Nanobody design against a thioesterase-like domain

A tryptophan, its broad indole ring available for both packing and hydrogen bonding, marks a site made mostly of strands on a fluoroacetyl-CoA-specific thioesterase-like domain-containing protein from Bacillota. The binder is a nanobody, numbered sequentially along its chain. All structures and outcomes here come from computation, and no affinity has been measured.

Target sequence: MNMMNKYVDLEKVVEESGLASTMKSGSLAVLATPQLAAWMEETACACIGQANDLTVEPEEQEAMTSVGTKLNLDHLKASPLGATIKVRATLTKVDGRKMEFWCEAWQGNDLIGQASHTRVMVDAAKFVNKTYGFKQ

Starting nanobody: QVQLQESGGGLVQPGGSLRLSCAASGDISSIKRMGWYRQSPGKQRELVATIDNSDEAHHVYSVKGRFTISRENAKNAWYLQMNSLKPEDTGVYYCHATRYLEDSSWGQGTQVTVSS

The two are predicted to dock like this:
Amino acid sequence: MNMMNKYVDLEKVVEESGLASTMKSGSLAVLATPQLAAWMEETACACIGQANDLTVEPEEQEAMTSVGTKLNLDHLKASPLGATIKVRATLTKVDGRKMEFWCEAWQGNDLIGQASHTRVMVDAAKFVNKTYGFKQ
Amino acid sequence: QVQLQESGGGLVQPGGSLRLSCAASGDISSIKRMGWYRQSPGKQRELVATIDNSDEAHHVYSVKGRFTISRENAKNAWYLQMNSLKPEDTGVYYCHATRYLEDSSWGQGTQVTVSS
């Protein structure tokens, strides 16, 4: 499996729905930490999809997904409504089904956030069925 | 505030080694994480490795087995040992400190050039 160059960039814009005041994660009209966390998870998921496209058969990809188990986020700088944020997720370790990422968020040349993030590959149907208590 | 100064860069042949140092001064006790980033000409700054106060380290795959991030608390210094250097490792290397108060600082950078 070729693990070189395993990163994805996504561009995001701070919208009203992602402000701390709107999400009730604070009182200020600035990018909410939970919105940044969600973007980092989304970008890590996209990074997994890119890696799987290179090495995993399409029918196997349909059966598997990832679930987040840890996100340790440093929100380093506030961003205003309308700011464009580049979010990068870099795959840094694969240990069986466990995948570790370093996530970064940039506003221009300013690093506004960073995180260590862990995701675990699971069978999508089995995971959901177990969560809801359905027979497999 | 925290001030960071990188050193140890230089010109080296492919397969050679360098040890980068990042010396920190100022409010050192507030540092919770240190990282090394690099920037090649015409490209954006990218992560190389990061380490926290529990010595939990992460390295990007392109440097695994070749580079090691470490720290020396007695000297308030962090290091990047770079072995088996390749031309694609050429760039300006920056150290980056994250502080407990959700603030961060960059060093000035040190040039690493890998060529024959």

In the starting model, the binder's Arg33, Tyr37, Leu47 and Thr50 surround that tryptophan, target Trp102. Binder Lys32 pairs with target Asp74, while CDR3 reaches target Leu76, Leu111 and Gln114. Substitutions always refer to the binder, and each design is built on and compared with the running best.

H59Y+H96S+E102Y is predicted to be severely damaging. No reliable binding pose emerges. In CDR3, His96 lay against target Leu111, which a small serine may not reach, but the peripheral changes at binder positions 59 and 102 could also contribute.

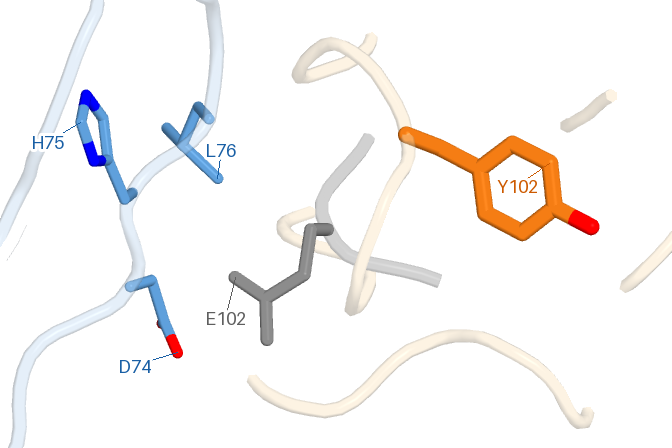
E102Y is laid onto the earlier pose near target Asp74, His75 and Leu76, with the old side chain gray, the new one orange and the target blue. Throughout, dashed lines are the polar contacts of just the one model drawn; a bond that most other predictions lack is treated as absent in the text.

D55G+H59F ranks far higher and becomes the running best. Both substitutions lie in CDR2. Position 55 has no lasting target contact before or after, and phenylalanine only grazes target Thr92, as histidine did. The contacts do not explain the gain.

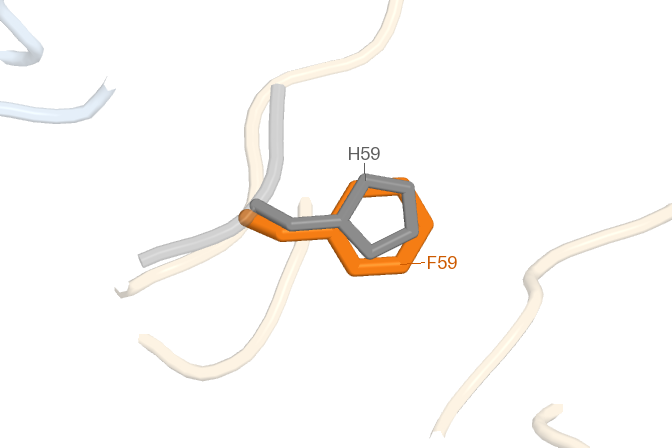
H59F is shown with no target residue close enough to draw.

R33L+E102W is predicted to be tolerated, ranking about level, and is not kept. In CDR1, leucine rests on target Trp102 as arginine did. Replacing binder Glu102 removes a negative charge near target Asp74, but binder His96 loses its packing on target Leu111, so small effects may cancel.

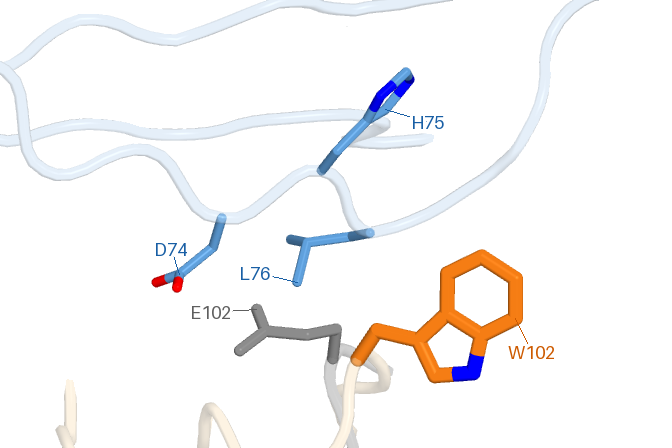
E102W is shown beside target Asp74, His75 and Leu76.

F59H+T98V ranks far lower. The model finds no dependable pose. Binder Thr98 packed on target Asp74 and hydrogen-bonded to Gln114, and valine, though similar in shape, has no hydroxyl. Because position 59 also reverts, the loss cannot be assigned to that bond alone.

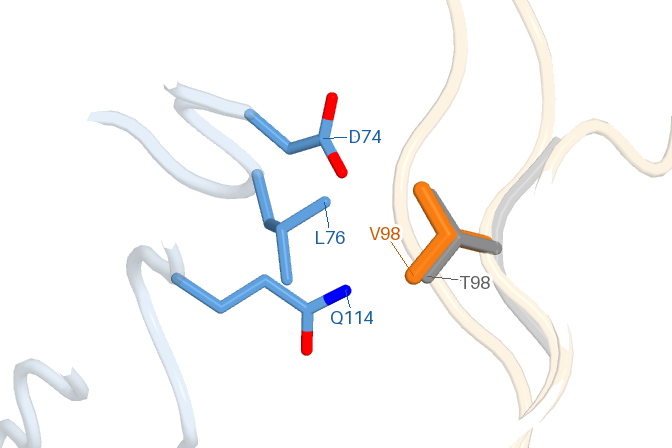
T98V is shown with target Asp74, Leu76 and Gln114.

For E102D+D103Y+S104I, the prediction is heavy damage. The binder can no longer be placed with confidence. Aspartate retains the negative charge that lay near target Asp74, and larger side chains at 103 and 104 may crowd CDR3 beside target Leu76.

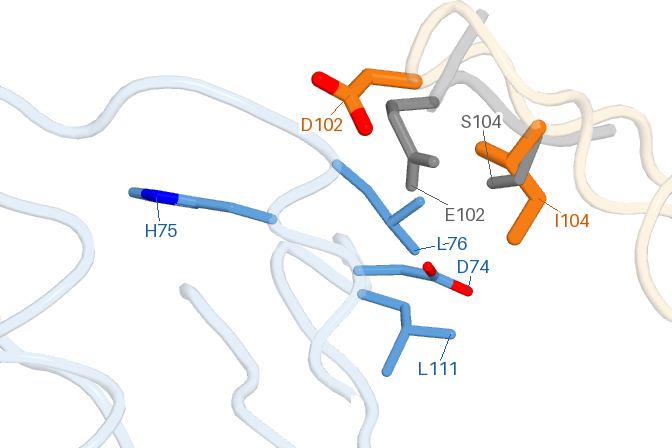
E102D and S104I are shown with target Asp74, His75, Leu76 and Leu111.

K32R+T50G+E102A is predicted to be advantageous and becomes the running best. Arginine preserves the salt bridge to target Asp74, while alanine removes the like charge nearby. Glycine gives up most of the packing on target Trp102. Binder Arg33 now forms its own salt bridge to Asp74 and hydrogen-bonds to the side chain and backbone of target Asn72. This better charge pairing plausibly outweighs the hydrogen bonds lost by binder Tyr61 and Thr98.

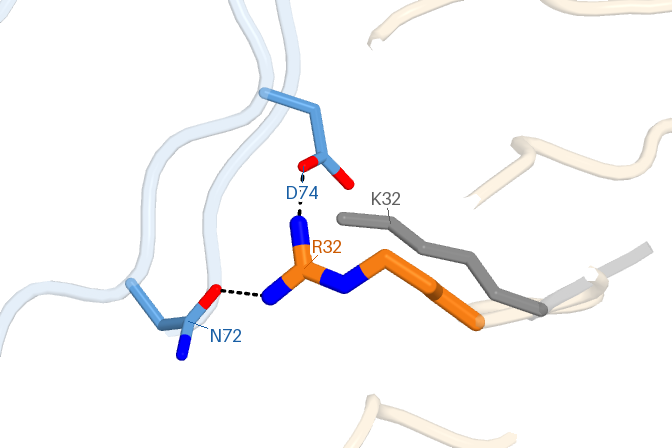
K32R is shown with target Asn72 and Asp74.

R33Y+N53A+F59M ranks far lower. Tyrosine can hydrogen-bond to target Asp74 but cannot form a salt bridge, and binder positions 33 and 53 both lose their bonds to target Asn72. Methionine remains at the edge of target Thr92. The pose shifts, and binder Tyr37 trades target Trp102 for Glu104, suggesting that the polar network helped hold the binder in register.

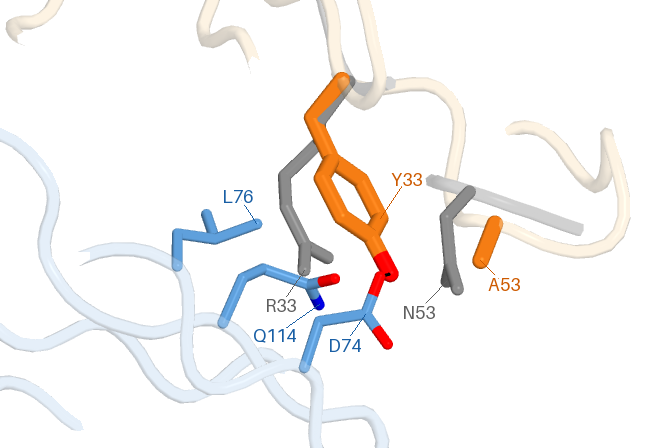
R33Y and N53A are shown with target Asp74, Leu76 and Gln114, the old binder laid onto the new pose.

M34V+G50K is predicted to be strongly damaging. No credible pose is found. Both original residues lay at the fringe of target Trp102. A long, charged lysine may not fit where threonine and glycine did, while valine could disturb the nanobody's core.

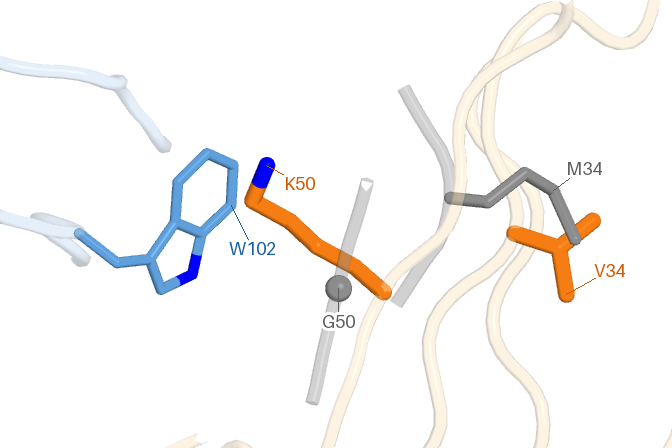
G50K and M34V are shown beside target Trp102.

With F59L+A102L+S104P, the design ranks far lower. Neither leucine makes more than a glancing contact. Proline packs on target Leu111, whereas serine packed on Leu76, and binder Thr98 loses a hydrogen bond to target Asp74. The rigid proline may reshape CDR3, though its effect is not isolated.

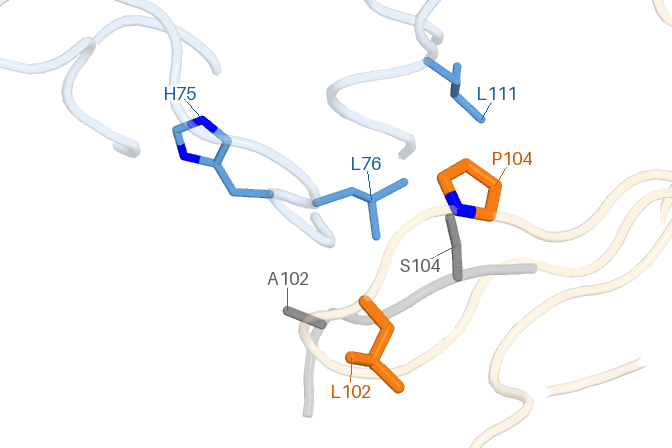
S104P and A102L are shown with target His75, Leu76 and Leu111.

I51V+H96R+S104G also falls far below the running best. Position 51 stays marginal to target Trp102 and arginine still lies against Leu111, but glycine loses the contact with Leu76. The framework also gives up hydrogen bonds from binder Tyr37 to target Trp102 and from binder Gln44 to target Lys86, so the harm seems to extend beyond the substituted positions.

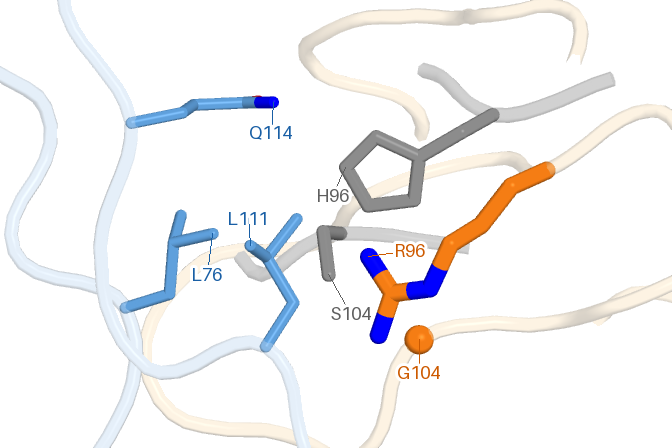
H96R and S104G are shown with target Leu76, Leu111 and Gln114.

D52S+N53D is predicted to be damaging. In CDR2, the shorter serine loses most of the packing on target Ser116. Aspartate keeps asparagine's hydrogen bond and packing with target Asn72, but its charge may be less welcome on a surface that includes Asp74.

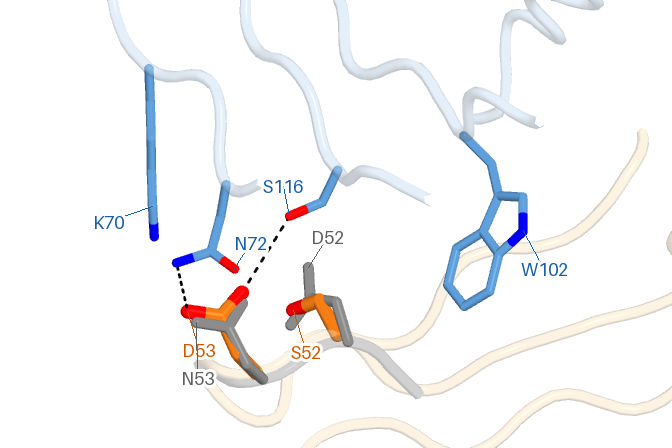
N53D and D52S are shown with target Lys70, Asn72, Trp102 and Ser116.

F59R+D103P ranks far lower. It yields no trustworthy pose, although the original residues only brushed target Thr92 and Leu76, respectively. Contacts explain little here; proline may constrain CDR3, or arginine may be a poor replacement for the aromatic ring.

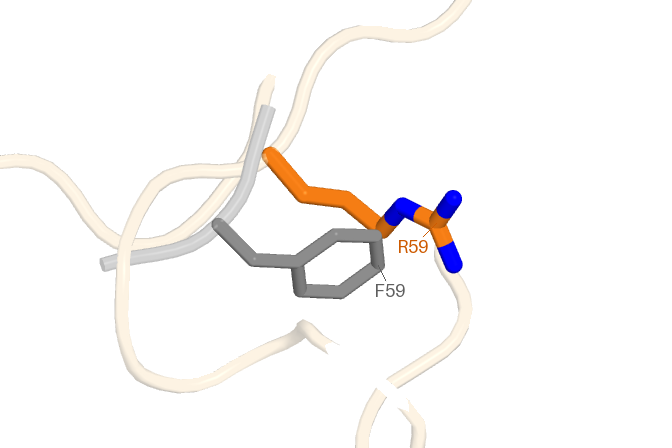
F59R is shown with no target residue within drawing range.

A57I+Y100R ranks higher and becomes the running best. Neither position, in CDR2 and CDR3 respectively, touches the target consistently before or after. Binder Thr98 returns to packing on target Asp74 and hydrogen-bonding to Gln114. Any benefit is probably indirect, perhaps through loop conformation.

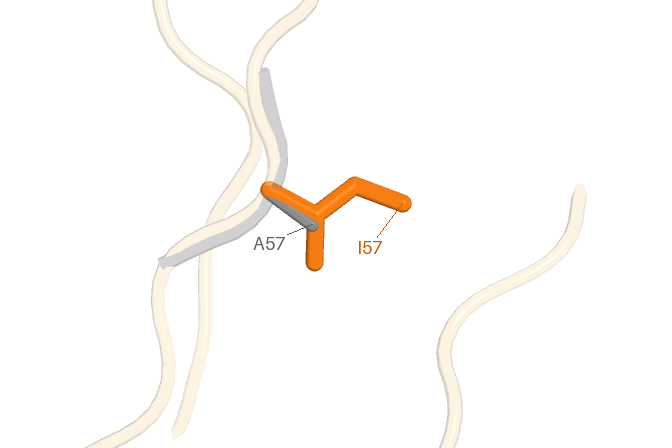
A57I is shown with no target residue near enough to include.

Severe damage is predicted for R33K+T98H. Lysine keeps the salt bridge to target Asp74 and the bond to the Asn72 backbone, but loses the Asn72 side chain. Histidine bonds to target Asp74 instead of Gln114, and binder Val60 and Ser62 lose contacts with target Asn5. Preserving charge is not enough here, and the geometry of arginine, threonine or both probably matters.

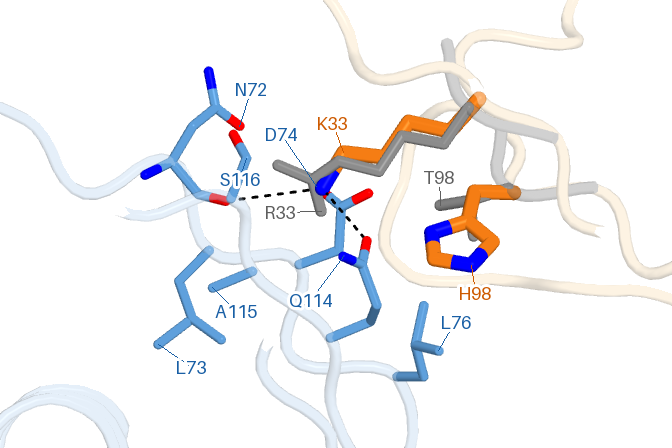
R33K and T98H are shown with target residues including Asn72, Asp74, Leu76 and Gln114.

R32Y+S54D+E56Q is predicted to be tolerated, with no clear change in rank, and is not carried forward. Tyrosine replaces the salt bridge to target Asp74 with a hydrogen bond and packing, and loses Asn72. Aspartate gains a salt bridge to target Lys70, which may compensate, while glutamine only skims target Glu100.

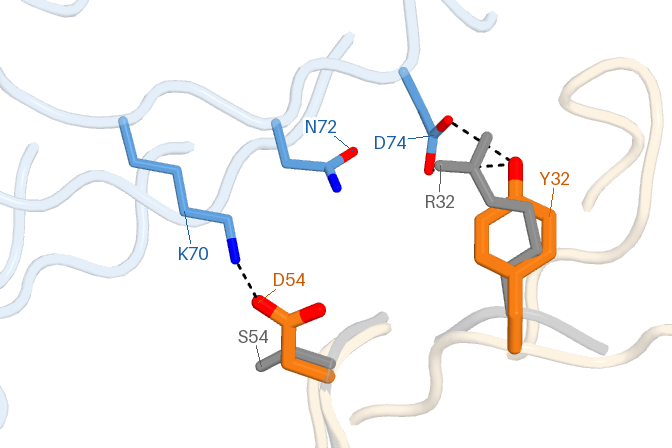
R32Y and S54D are shown with target Lys70, Asn72 and Asp74.

I51Y+A102V ranks lower. Position 51 still just reaches target Trp102, and valine, like alanine, grazes target His75 and Leu76. Binder Arg45 even gains packing on target Trp106, so the contacts leave the decline unexplained.

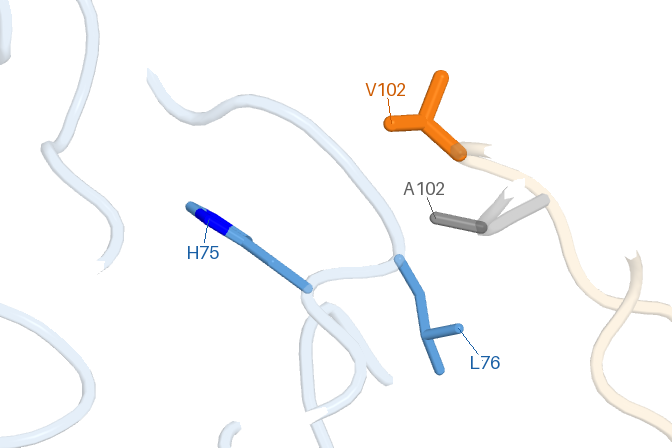
A102V is shown near target His75 and Leu76, the old binder laid onto the new pose.

R33W+F59N is predicted to be highly damaging. The new indole packs on target Trp102, but arginine's bonds to Asn72 and Asp74 disappear. Binder Asp52 and Asn53 also lose target Ser116 and Asn72, while position 59 stays peripheral. Aromatic packing seems a poor exchange for this polar network, although Asn59 may share the blame.

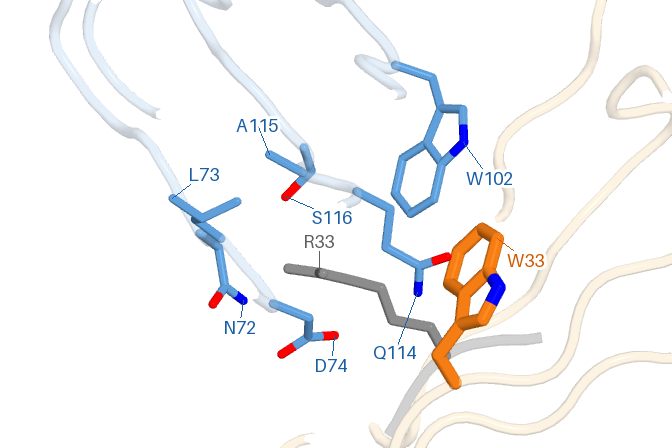
R33W is shown with target residues including Asn72, Asp74, Trp102 and Gln114.

The best design overall carries K32R+T50G+D55G+A57I+H59F+Y100R+E102A. It ranks far above the start, with a confidently predicted interface.

Final nanobody: QVQLQESGGGLVQPGGSLRLSCAASGDISSIRRMGWYRQSPGKQRELVAGIDNSGEIHFVYSVKGRFTISRENAKNAWYLQMNSLKPEDTGVYYCHATRRLADSSWGQGTQVTVSS

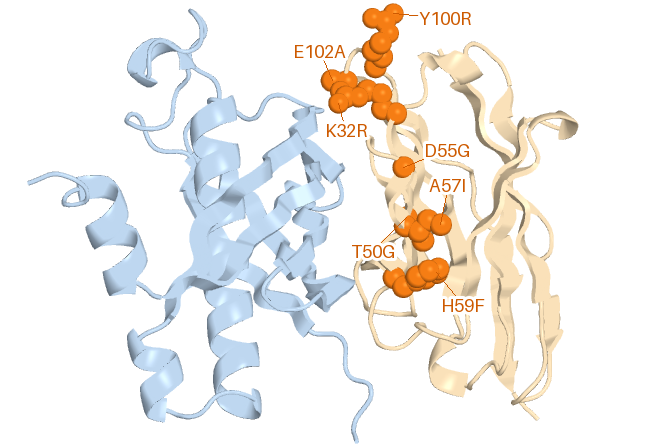
The final complex shows the target in pale blue and the binder in pale orange, with side chains that differ from the start as orange spheres.

The predictions favor a binder that meets target Asn72 and Asp74 with positive charge and hydrogen-bond donors, supplied by Arg32, Arg33 and Asn53. Position 32 appears the more flexible arginine site. Arg33 could give way to leucine before it joined this network, but every later design replacing it ranks far lower. A small, neutral residue at binder position 102 avoids like charge near Asp74, and binder Thr98 offers a compact hydroxyl to target Gln114.

Around target Trp102, the favored arrangement has binder Tyr37 hydrogen-bonding and Leu47 and His58 packing, with a small residue at 50. Binder Asp52 rests on target Ser116, His96 and framework Trp106 cover target Leu111, and Ser104 meets target Leu76. Phenylalanine is favored at binder position 59 despite its slight contact. The predictions argue against lysine at 50, proline at 103 or 104, and aromatic replacements for Arg33, with the caution that each was tested only alongside other substitutions.